Biochemist: What surface of the target does the binder cover?

Structural biologist: A largely helical, hydrophobic patch with acidic residues and loops at its edges. It belongs to a DNA-(apurinic or apyrimidinic site) lyase from Candidatus Nanohaloarchaea. Every structure here is computed, and the effect of each change is inferred from a model's rating of the interface rather than measured.

Biochemist: The target sequence is MSQPTFSDAEKGLKINQRIKPDDLEKTRDWFVENIKGLGMKGGSHFLRNIGYGNRFAILSSHTVSVLHELDVLKFSEPPKNRKEYLEAEKKVQAFSDEIGIGIQALDLILWSYRTEKVFK

The starting minibinder, 64 residues long, is QNRERLELFKRILRGVLRRLERLGDDSPVTRATIAMSRRALETDNIEAVKEAIRMVANALMRNQ

Modelled complex:
């Protein structure tokens, strides 16, 4: 399988060929399955960095901890596998829909909430 | 139940509002967003609080 360490020009061409804008979940799955060392969080972060991230939650330990504090997630630790990642991501999406914002804006909200909170 | 949800959204709004205030953006749109958010925090209207969150989030995204 291809690795992300190819030359920049070659990686750019191969990555673009594998991005399917009409099915970003399958696109993420392909990268996770075919790039050694890439997990669901890494794949989500990668796609966000190249402009396709508005559909994916990036479930870092800090983000999960905040979401648990807000009763959005029942777990305080990051998802262990794909099934748990997808389940958590659905809850995050439902929360963003309830507010009426996209997931990227929600990440900003969670970051802002955490940095302005007084620890108890 | 609904009171607990309201307080959750108010805590979120306070956090994001403080960040918007710290940006120091003196535009009329940002000043109006801050004023609306402060008024929303004085109410028991959960939908007003959610709308304020949306407005503050949009303002923060524009300043990135």
């Amino acid at each position: 399988m291809s690795q992300p360490t190819f030359s920049d020009a070659e990686k750019g061409l191969k990555i673009n060929q594998r991005i399917k804008p009409d099915d970003l979940e399958k696109t993420r799955d392909w990268f996770v399955e075919n790039i050694k060392g890439l997990g669901m969080k890494g794949g989500s972060h990668f796609l966000r960095n190249i402009g396709y991230g508005n559909r994916f939650a990036i479930l870092s330990s800090h983000t999960v901890s905040v979401l648990h504090e807000l009763d959005v997630l029942k777990f305080s630790e990051p998802p262990k596998n794909r099934k748990e990642y997808l389940e958590a991501e659905k809850k995050v999406q439902a929360f963003s829909d309830e507010i009426g914002i996209g997931i990227q804006a929600l990440d900003l909200i969670l970051w802002s909430y955490r940095t302005e909170k007084v620890f108890k | 139940q609904n009171r607990e949800r309201l307080e959750l959204f108010k805590r979120i709004l306070r956090g994001v509002l403080r960040r918007l205030e710290r940006l120091g953006d003196d535009s009329p749109v940002t000043r109006a967003t801050i004023a609306m958010s402060r008024r929303a925090l004085e109410t028991d209207n959960i939908e007003a609080v959610k709308e304020a969150i949306r407005m503050v989030a949009n303002a923060l995204m524009r300043n990135q």

How do they fit together?

Structural biologist: The binder's helix 1 runs across the target's Leu70, Phe95, Ile109 and Ser112, while helix 3 covers Glu98 to Ile101, Ala105 and Leu108. Any residue I number above 64 is the target's.

Biochemist: The first design carries Leu8Arg + Ile12Val. How does it fare?

Structural biologist: It is a predicted loss against the start. Both original helix 1 side chains lie against the target's Leu70. Adding charge and trimming a carbon may weaken that hydrophobic contact, but the variant's placement is too uncertain to tell.

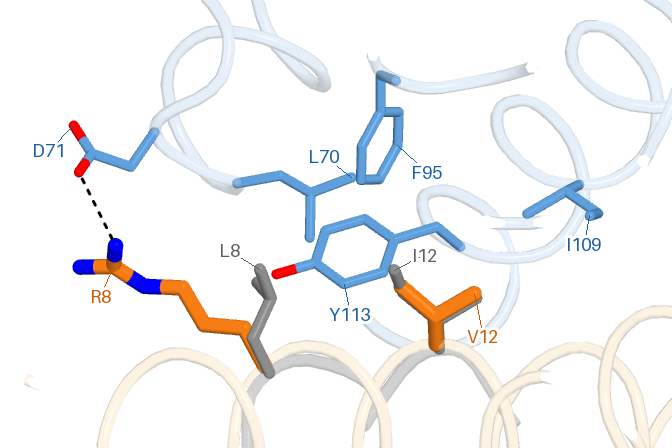
Leu8Arg + Ile12Val near Leu70 and Phe95, with old side chains gray, new ones orange and target residues blue. The close-ups each come from a single predicted structure, whose polar contacts are dashed; a bond that most other predictions lack is treated as absent in the text.

Biochemist: What about Arg19Ile + Lys50Met?

Structural biologist: The pair is predicted to be tolerated, with no advantage, so the start remains the current lead. On helix 1, Ile19 trades a hydrogen bond to Ser112 for nonpolar contact with Ser112, Glu116 and Val118. On helix 3, Met50 gives up the Glu98 salt bridge and meets Ile99. The binder shifts, and new packing may offset the lost polar bonds.

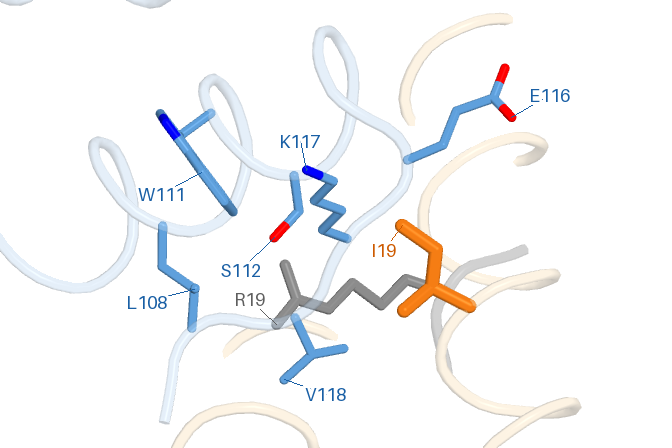
Arg19Ile beside the target's Ser112, Glu116 and Val118.

Biochemist: And Arg54Leu + Gln64Trp?

Structural biologist: The modelled interface deteriorates sharply, leaving no reliable arrangement. Arg54, on helix 3, lies along Ile99, Gly100 and Ile101 and hydrogen-bonds to the Ile99 backbone, which a leucine side chain cannot do. Terminal Gln64 only grazes Leu108, so I suspect position 54 more.

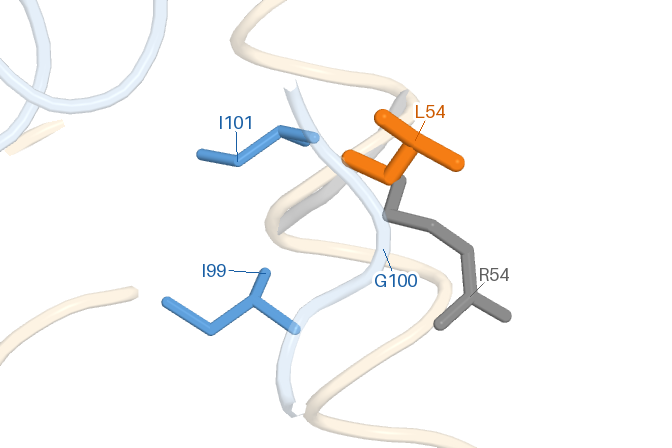
Arg54Leu, overlaid on the earlier pose, by Ile99, Gly100 and Ile101.

Biochemist: What happens with Gly15Gln + Lys50Arg?

Structural biologist: A large predicted loss, again without a dependable placement. Gly15, on helix 1, hardly reaches Ser112 and Glu116, while Lys50 pairs with Glu98. Arginine preserves that positive charge, so the old contacts offer no clear explanation.

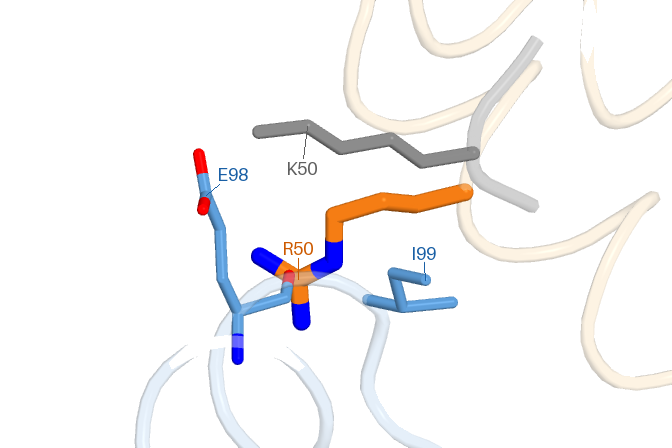
Lys50Arg near the target's Glu98 and Ile99.

Biochemist: How about Gly15Met + Val16Ala?

Structural biologist: This is predicted to strengthen binding greatly, and it becomes the current lead. Methionine reaches Ile109, Leu110 and Tyr113, where glycine had no side chain to offer. Ala16 keeps Ile109 but releases Ser112, and Arg19 now hydrogen-bonds to the Leu108 backbone. Plausibly the flexible methionine fills a hydrophobic gap while alanine makes room, though their contributions are not separated.

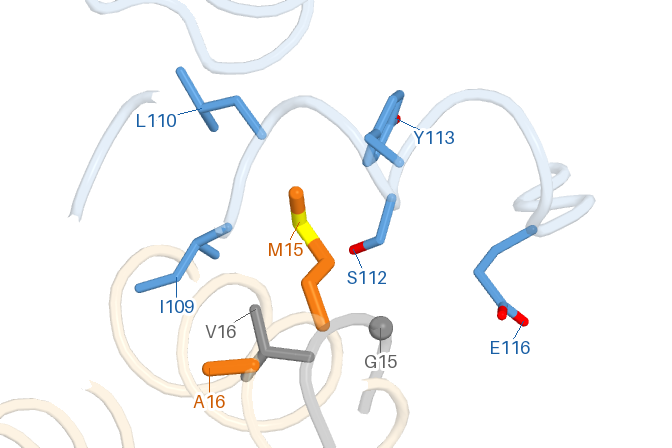
Gly15Met + Val16Ala against Ile109, Leu110, Ser112 and Tyr113.

Biochemist: On that background, what does Phe9Leu + Arg11Ala do?

Structural biologist: It is far inferior by the score. In helix 1, Phe9 spans Phe95, Glu98 and Ile99, whereas leucine reaches only Ile99. Alanine also loses Arg11's hydrogen bond to Tyr113. Both side chains shrink, and either could account for the drop.

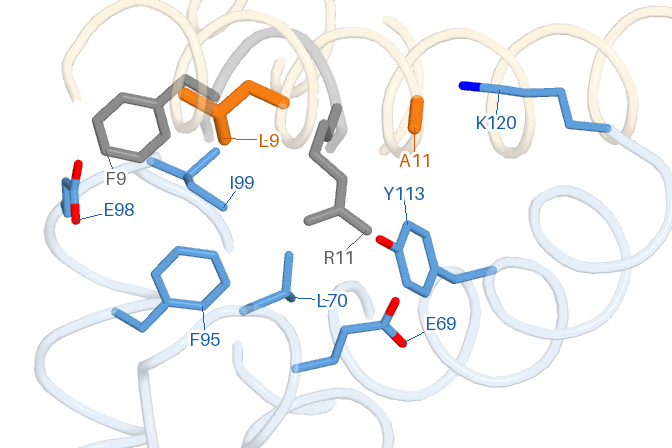
Phe9Leu + Arg11Ala with Phe95, Glu98, Ile99 and Tyr113.

Biochemist: And Arg11Lys + Gln64Arg?

Structural biologist: The prediction is essentially unchanged, so the current lead stays. Lys11 rests on Leu70 instead of bonding to Tyr113, and Arg64 meets Leu108 as glutamine did. The Tyr113 bond therefore looks replaceable, which turns suspicion toward Phe9Leu in the previous design.

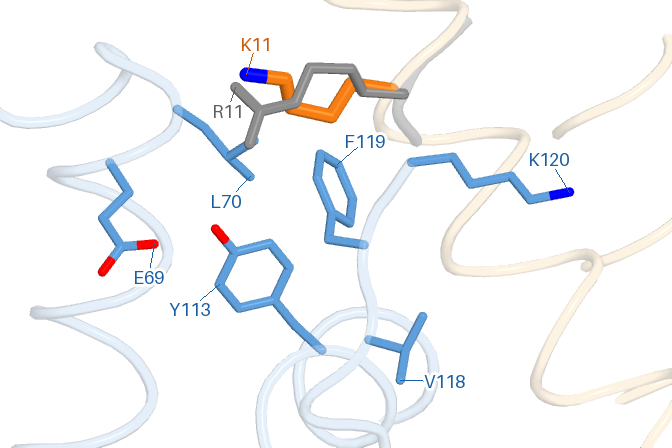
Arg11Lys near the target's Leu70 and Tyr113.

Biochemist: What of Leu8Tyr + Met15Phe + Ala57Tyr?

Structural biologist: These are predicted to be severely damaging, and the binder finds no convincing position. Leu8 sat against Leu70 and Phe95, Met15 against Ile109, Leu110 and Tyr113, and Ala57 on helix 3 just brushed Ile101, Ala105 and Ile109. Three rigid rings may be more than those spaces can hold.

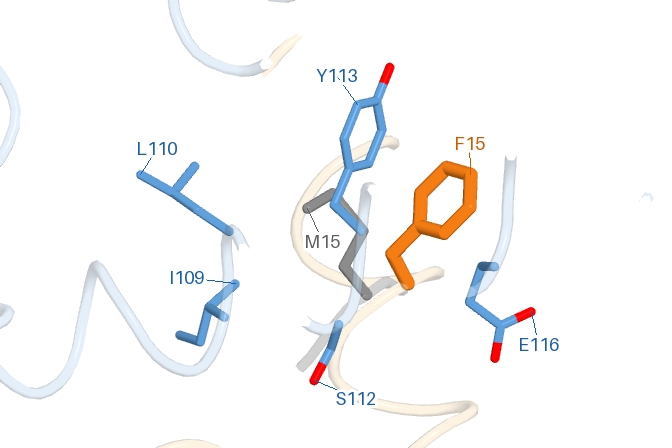
Met15Phe beside Ile109, Leu110 and Tyr113.

Biochemist: How does Ala57Val + Leu60Tyr compare?

Structural biologist: It is predicted to weaken binding. Valine makes fuller contact with Ile101 and Ala105, but Tyr60, also on helix 3, only skims Leu108, much as leucine did. Elsewhere Arg54 loses Ile101 and Arg18 loses Glu116. The added bulk may disturb neighbouring contacts more than it contributes.

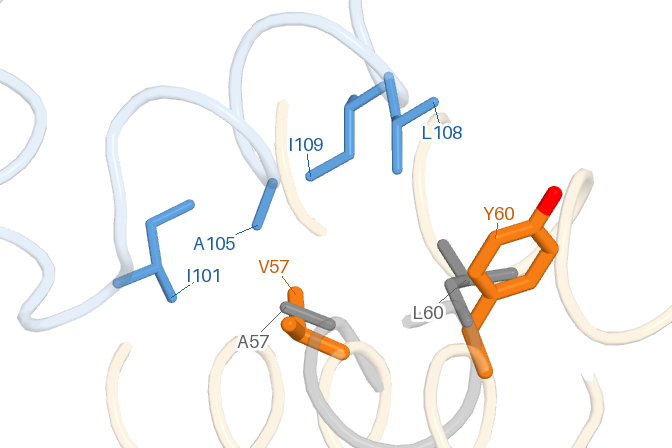
Ala57Val + Leu60Tyr facing Ile101, Ala105 and Leu108.

Biochemist: Next is Met15Gln + Arg19Ile.

Structural biologist: That is predicted to be neutral, and the current lead is retained. Gln15 keeps Ile109 and Tyr113 while losing Leu110. Ile19 forfeits the bond to the Leu108 backbone but lies against Ile109 and Ser112. Glutamine resembles methionine in length and flexibility, so reach may matter more at 15 than strict hydrophobicity. It also makes Gly15Gln a less obvious cause of the earlier loss with Lys50Arg.

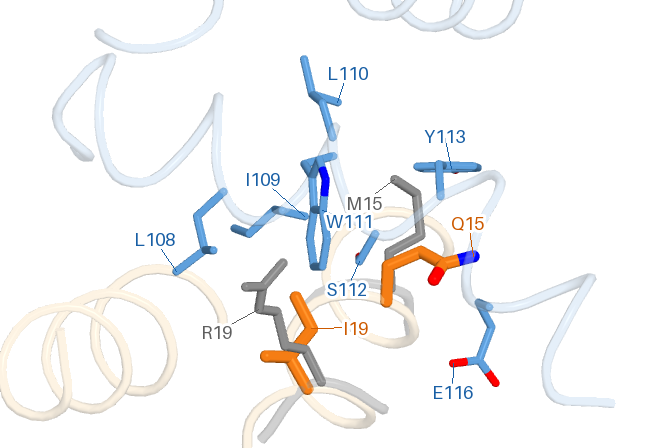
Met15Gln + Arg19Ile along Leu108, Ile109, Ser112 and Tyr113.

Biochemist: What about Phe9Leu + Lys50Arg + Arg54Lys?

Structural biologist: The predicted loss is large, with no trustworthy structure. The changes hit Phe9's packing, Lys50's salt bridge and Arg54's backbone bond, all around the target's Glu98 and Ile99. Every charge is preserved, so charge alone seems insufficient there.

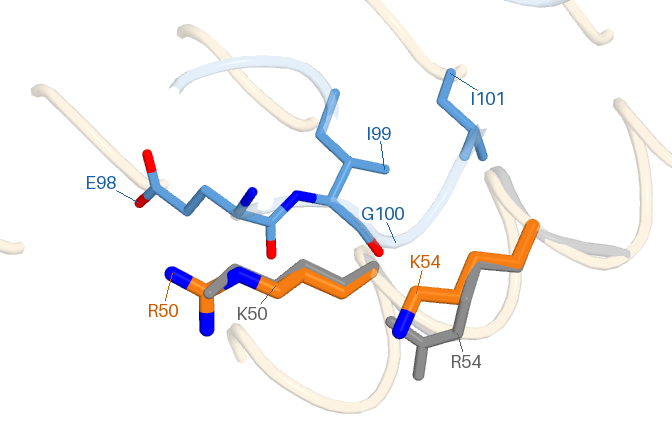
Arg54Lys + Lys50Arg, overlaid on the earlier pose, near Glu98 to Ile101.

Biochemist: And Phe9Ile + Arg11Met + Arg54His?

Structural biologist: This is much inferior by the score, and its docking is uncertain. Isoleucine lacks the ring that covered Phe95, methionine cannot replace Arg11's bond to Tyr113, and histidine is probably too short to follow Arg54 to the Ile99 backbone. I cannot divide the blame.

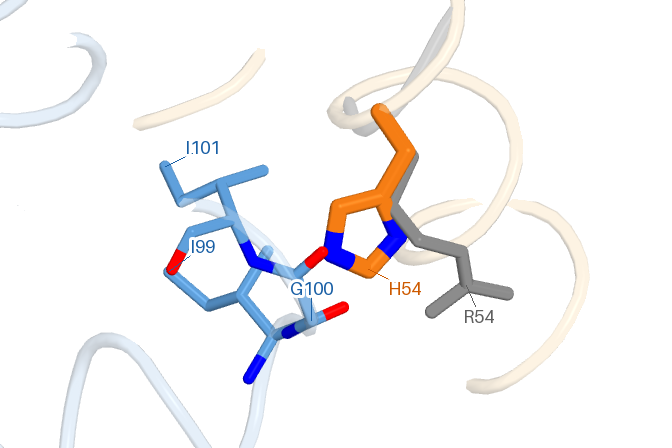
Arg54His, overlaid on the earlier pose, beside Ile99, Gly100 and Ile101.

Biochemist: Leu8Arg + Ile12Val returns, now alongside Met15 and Ala16. What is the outcome?

Structural biologist: A predicted gain, making this the current lead. Arg8 keeps leucine's contacts with Leu70 and Phe95, adds Asp71 and hydrogen-bonds to the Leu70 backbone. Val12 touches both Leu70 and Phe95, where isoleucine now reached only Phe95. Met15 moves from Ile109 and Leu110 toward Val66 and Leu70, and Arg11 bonds to the Glu69 backbone, though Arg19 loses its Leu108 bond. The same pair hurt the starting design, so its value evidently depends on positions 15 and 16, perhaps through how helix 1 sits.

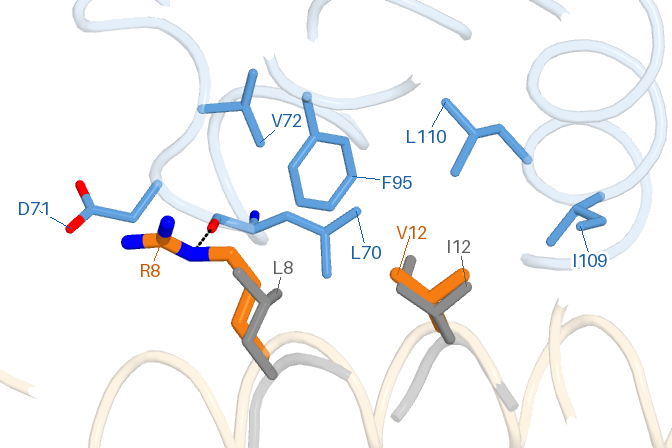
Leu8Arg + Ile12Val with the target's Leu70, Asp71 and Phe95.

Biochemist: What does Phe9Tyr + Arg22Lys do?

Structural biologist: It is predicted to be tolerated without any gain, so it is not adopted. Tyrosine keeps a ring on Phe95 and Ile99 and hydrogen-bonds to Glu98, while Arg5 loses its salt bridge to that glutamate, possibly an even exchange. Farther along helix 1, Lys22 pairs with Glu116 just as arginine did.

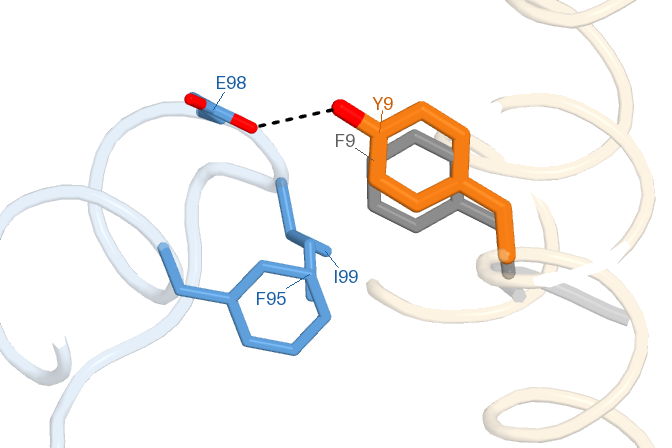
Phe9Tyr against Phe95, Glu98 and Ile99.

Biochemist: How about Arg5Thr + Ala16Pro + Arg54Gln?

Structural biologist: The modelled interface deteriorates badly. Thr5, early in helix 1, loses the Glu98 salt bridge. Gln54 retains only Ile101, giving up Gly100 and the bond to Ile99. Pro16 actually adds contact with Ser112 and Tyr113, but proline lacks a backbone NH and may strain the helix.

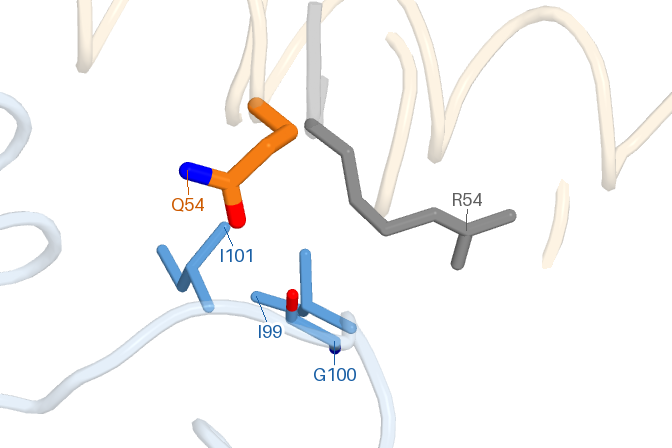
Arg54Gln near Ile99, Gly100 and Ile101.

Biochemist: And Arg5His + Arg14Met + Ala16Asp?

Structural biologist: They are predicted to weaken binding drastically, and no clear pose emerges. Arg14, on helix 1, has no stable target partner. Likelier causes are histidine, a poor substitute in Arg5's salt bridge, and aspartate, which would put a charge where Ala16 meets hydrophobic Ile109.

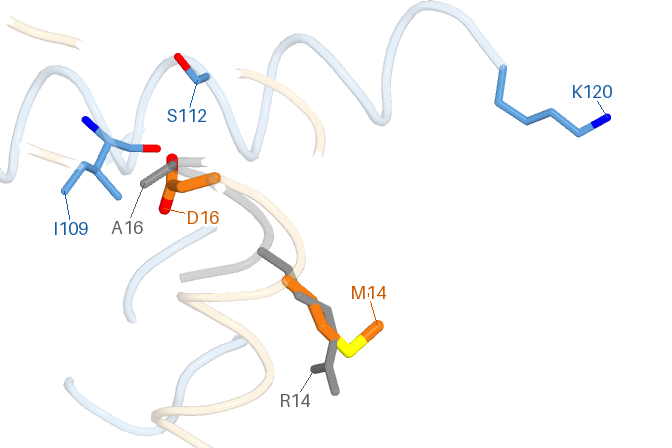
Ala16Asp + Arg14Met with the target's Ile109 and Ser112.

Biochemist: What comes of Arg8Tyr + Arg14Lys?

Structural biologist: A large predicted loss. Tyr8 still touches Leu70 and Asp71, but loses Phe95 and the bond to the Leu70 backbone, and Met15 slips off Leu70. Neither residue at 14 engages the target steadily, so the tyrosine is the probable cause.

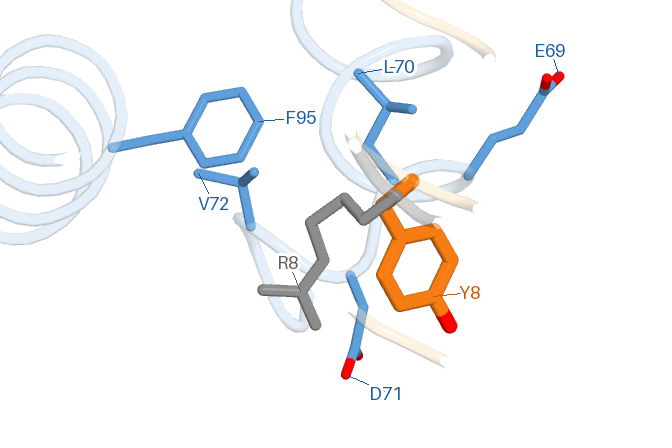
Arg8Tyr beside Leu70, Asp71 and Phe95.

Biochemist: How does Arg18Lys + Leu60Ser + Gln64Asp fare?

Structural biologist: It is superior by the score and becomes the current lead. Lys18 and Ser60 make no lasting contact where their predecessors made only faint ones, and Asp64 merely brushes Leu108, which glutamine lay against, and Phe119. The gain appears indirect. On helix 1, Arg19 hydrogen-bonds to the Val118 backbone, and Arg22 and Leu23 close onto Val118, while Met61 on helix 3 leaves Gln104 and Ala105. Less bulk at the edge may let helix 1 settle against this loop.

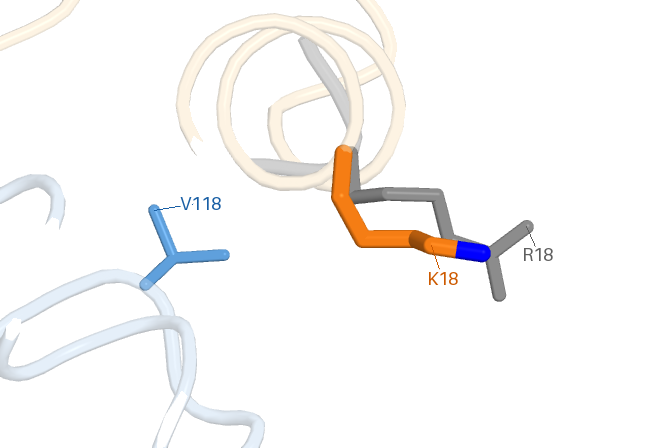
Arg18Lys near the target's Val118.

Biochemist: What about Arg11Gln + Arg19Ile + Ile53Met?

Structural biologist: That combination is predicted to be very damaging. Gln11 keeps Leu70 but loses both the salt bridge and the backbone bond to Glu69. Ile19 moves onto Ile109 and cannot bond to Val118. Met53, on helix 3, keeps Ile99 and Ile101, yet neighbouring Arg54 loses its hold on Ile99. Ile19 was tolerated twice before, but then there was no Val118 bond to lose, and here the other changes could equally be responsible.

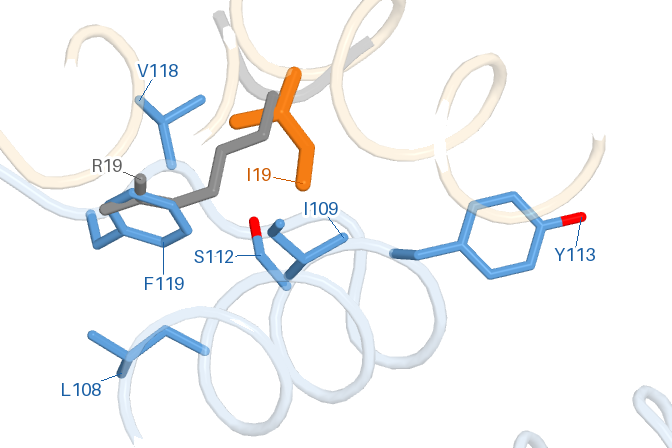
Arg19Ile among Leu108, Ile109, Ser112 and Val118.

Biochemist: Which design is best overall?

Structural biologist: The one carrying Leu8Arg + Ile12Val + Gly15Met + Val16Ala + Arg18Lys + Leu60Ser + Gln64Asp. It is far superior to the start by the score, and its interface is confidently predicted.

Its sequence is QNRERLERFKRVLRMALKRLERLGDDSPVTRATIAMSRRALETDNIEAVKEAIRMVANASMRND

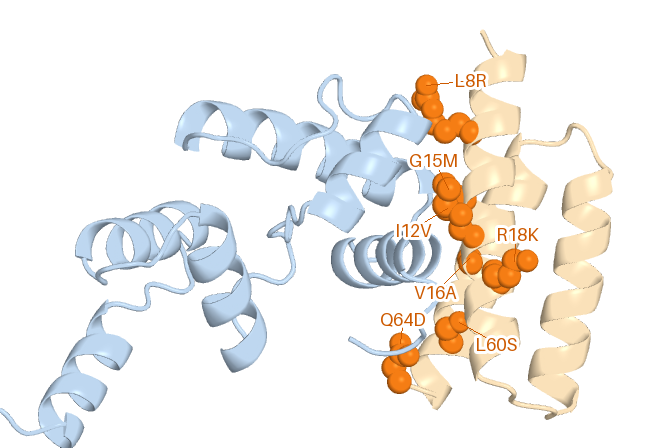
The final complex, with the target pale blue, the binder pale orange and side chains differing from the start as orange spheres.

Biochemist: So what does this target want from a binder?

Structural biologist: The predictions favor a hydrophobic centre ringed by long, basic side chains. In the centre, they favor an aromatic ring at 9 over Phe95 and Ile99, a long, flexible residue at 15 against Tyr113, and little Ala16 against Ile109. With those last two in place, Val12 and Arg8 suit the Leu70 side. Ile53 covers Ile99 and Ile101, and Leu23 covers Val118 and Phe119.

Around the rim, arginines at 8, 11, 19 and 54 bond to the target's backbone at Leu70, Glu69, Val118 and Ile99, while Arg5 and Lys50 engage Glu98. Every design replacing Arg54 suffers a large predicted loss, though always with other changes present.

The predictions argue against tyrosine at 8, aliphatic residues at 9, proline or aspartate at 16, arginine at 50, and added bulk at 57 and 60. Since all these changes come in groups, each preference is an inference, and it can shift when neighbouring residues change.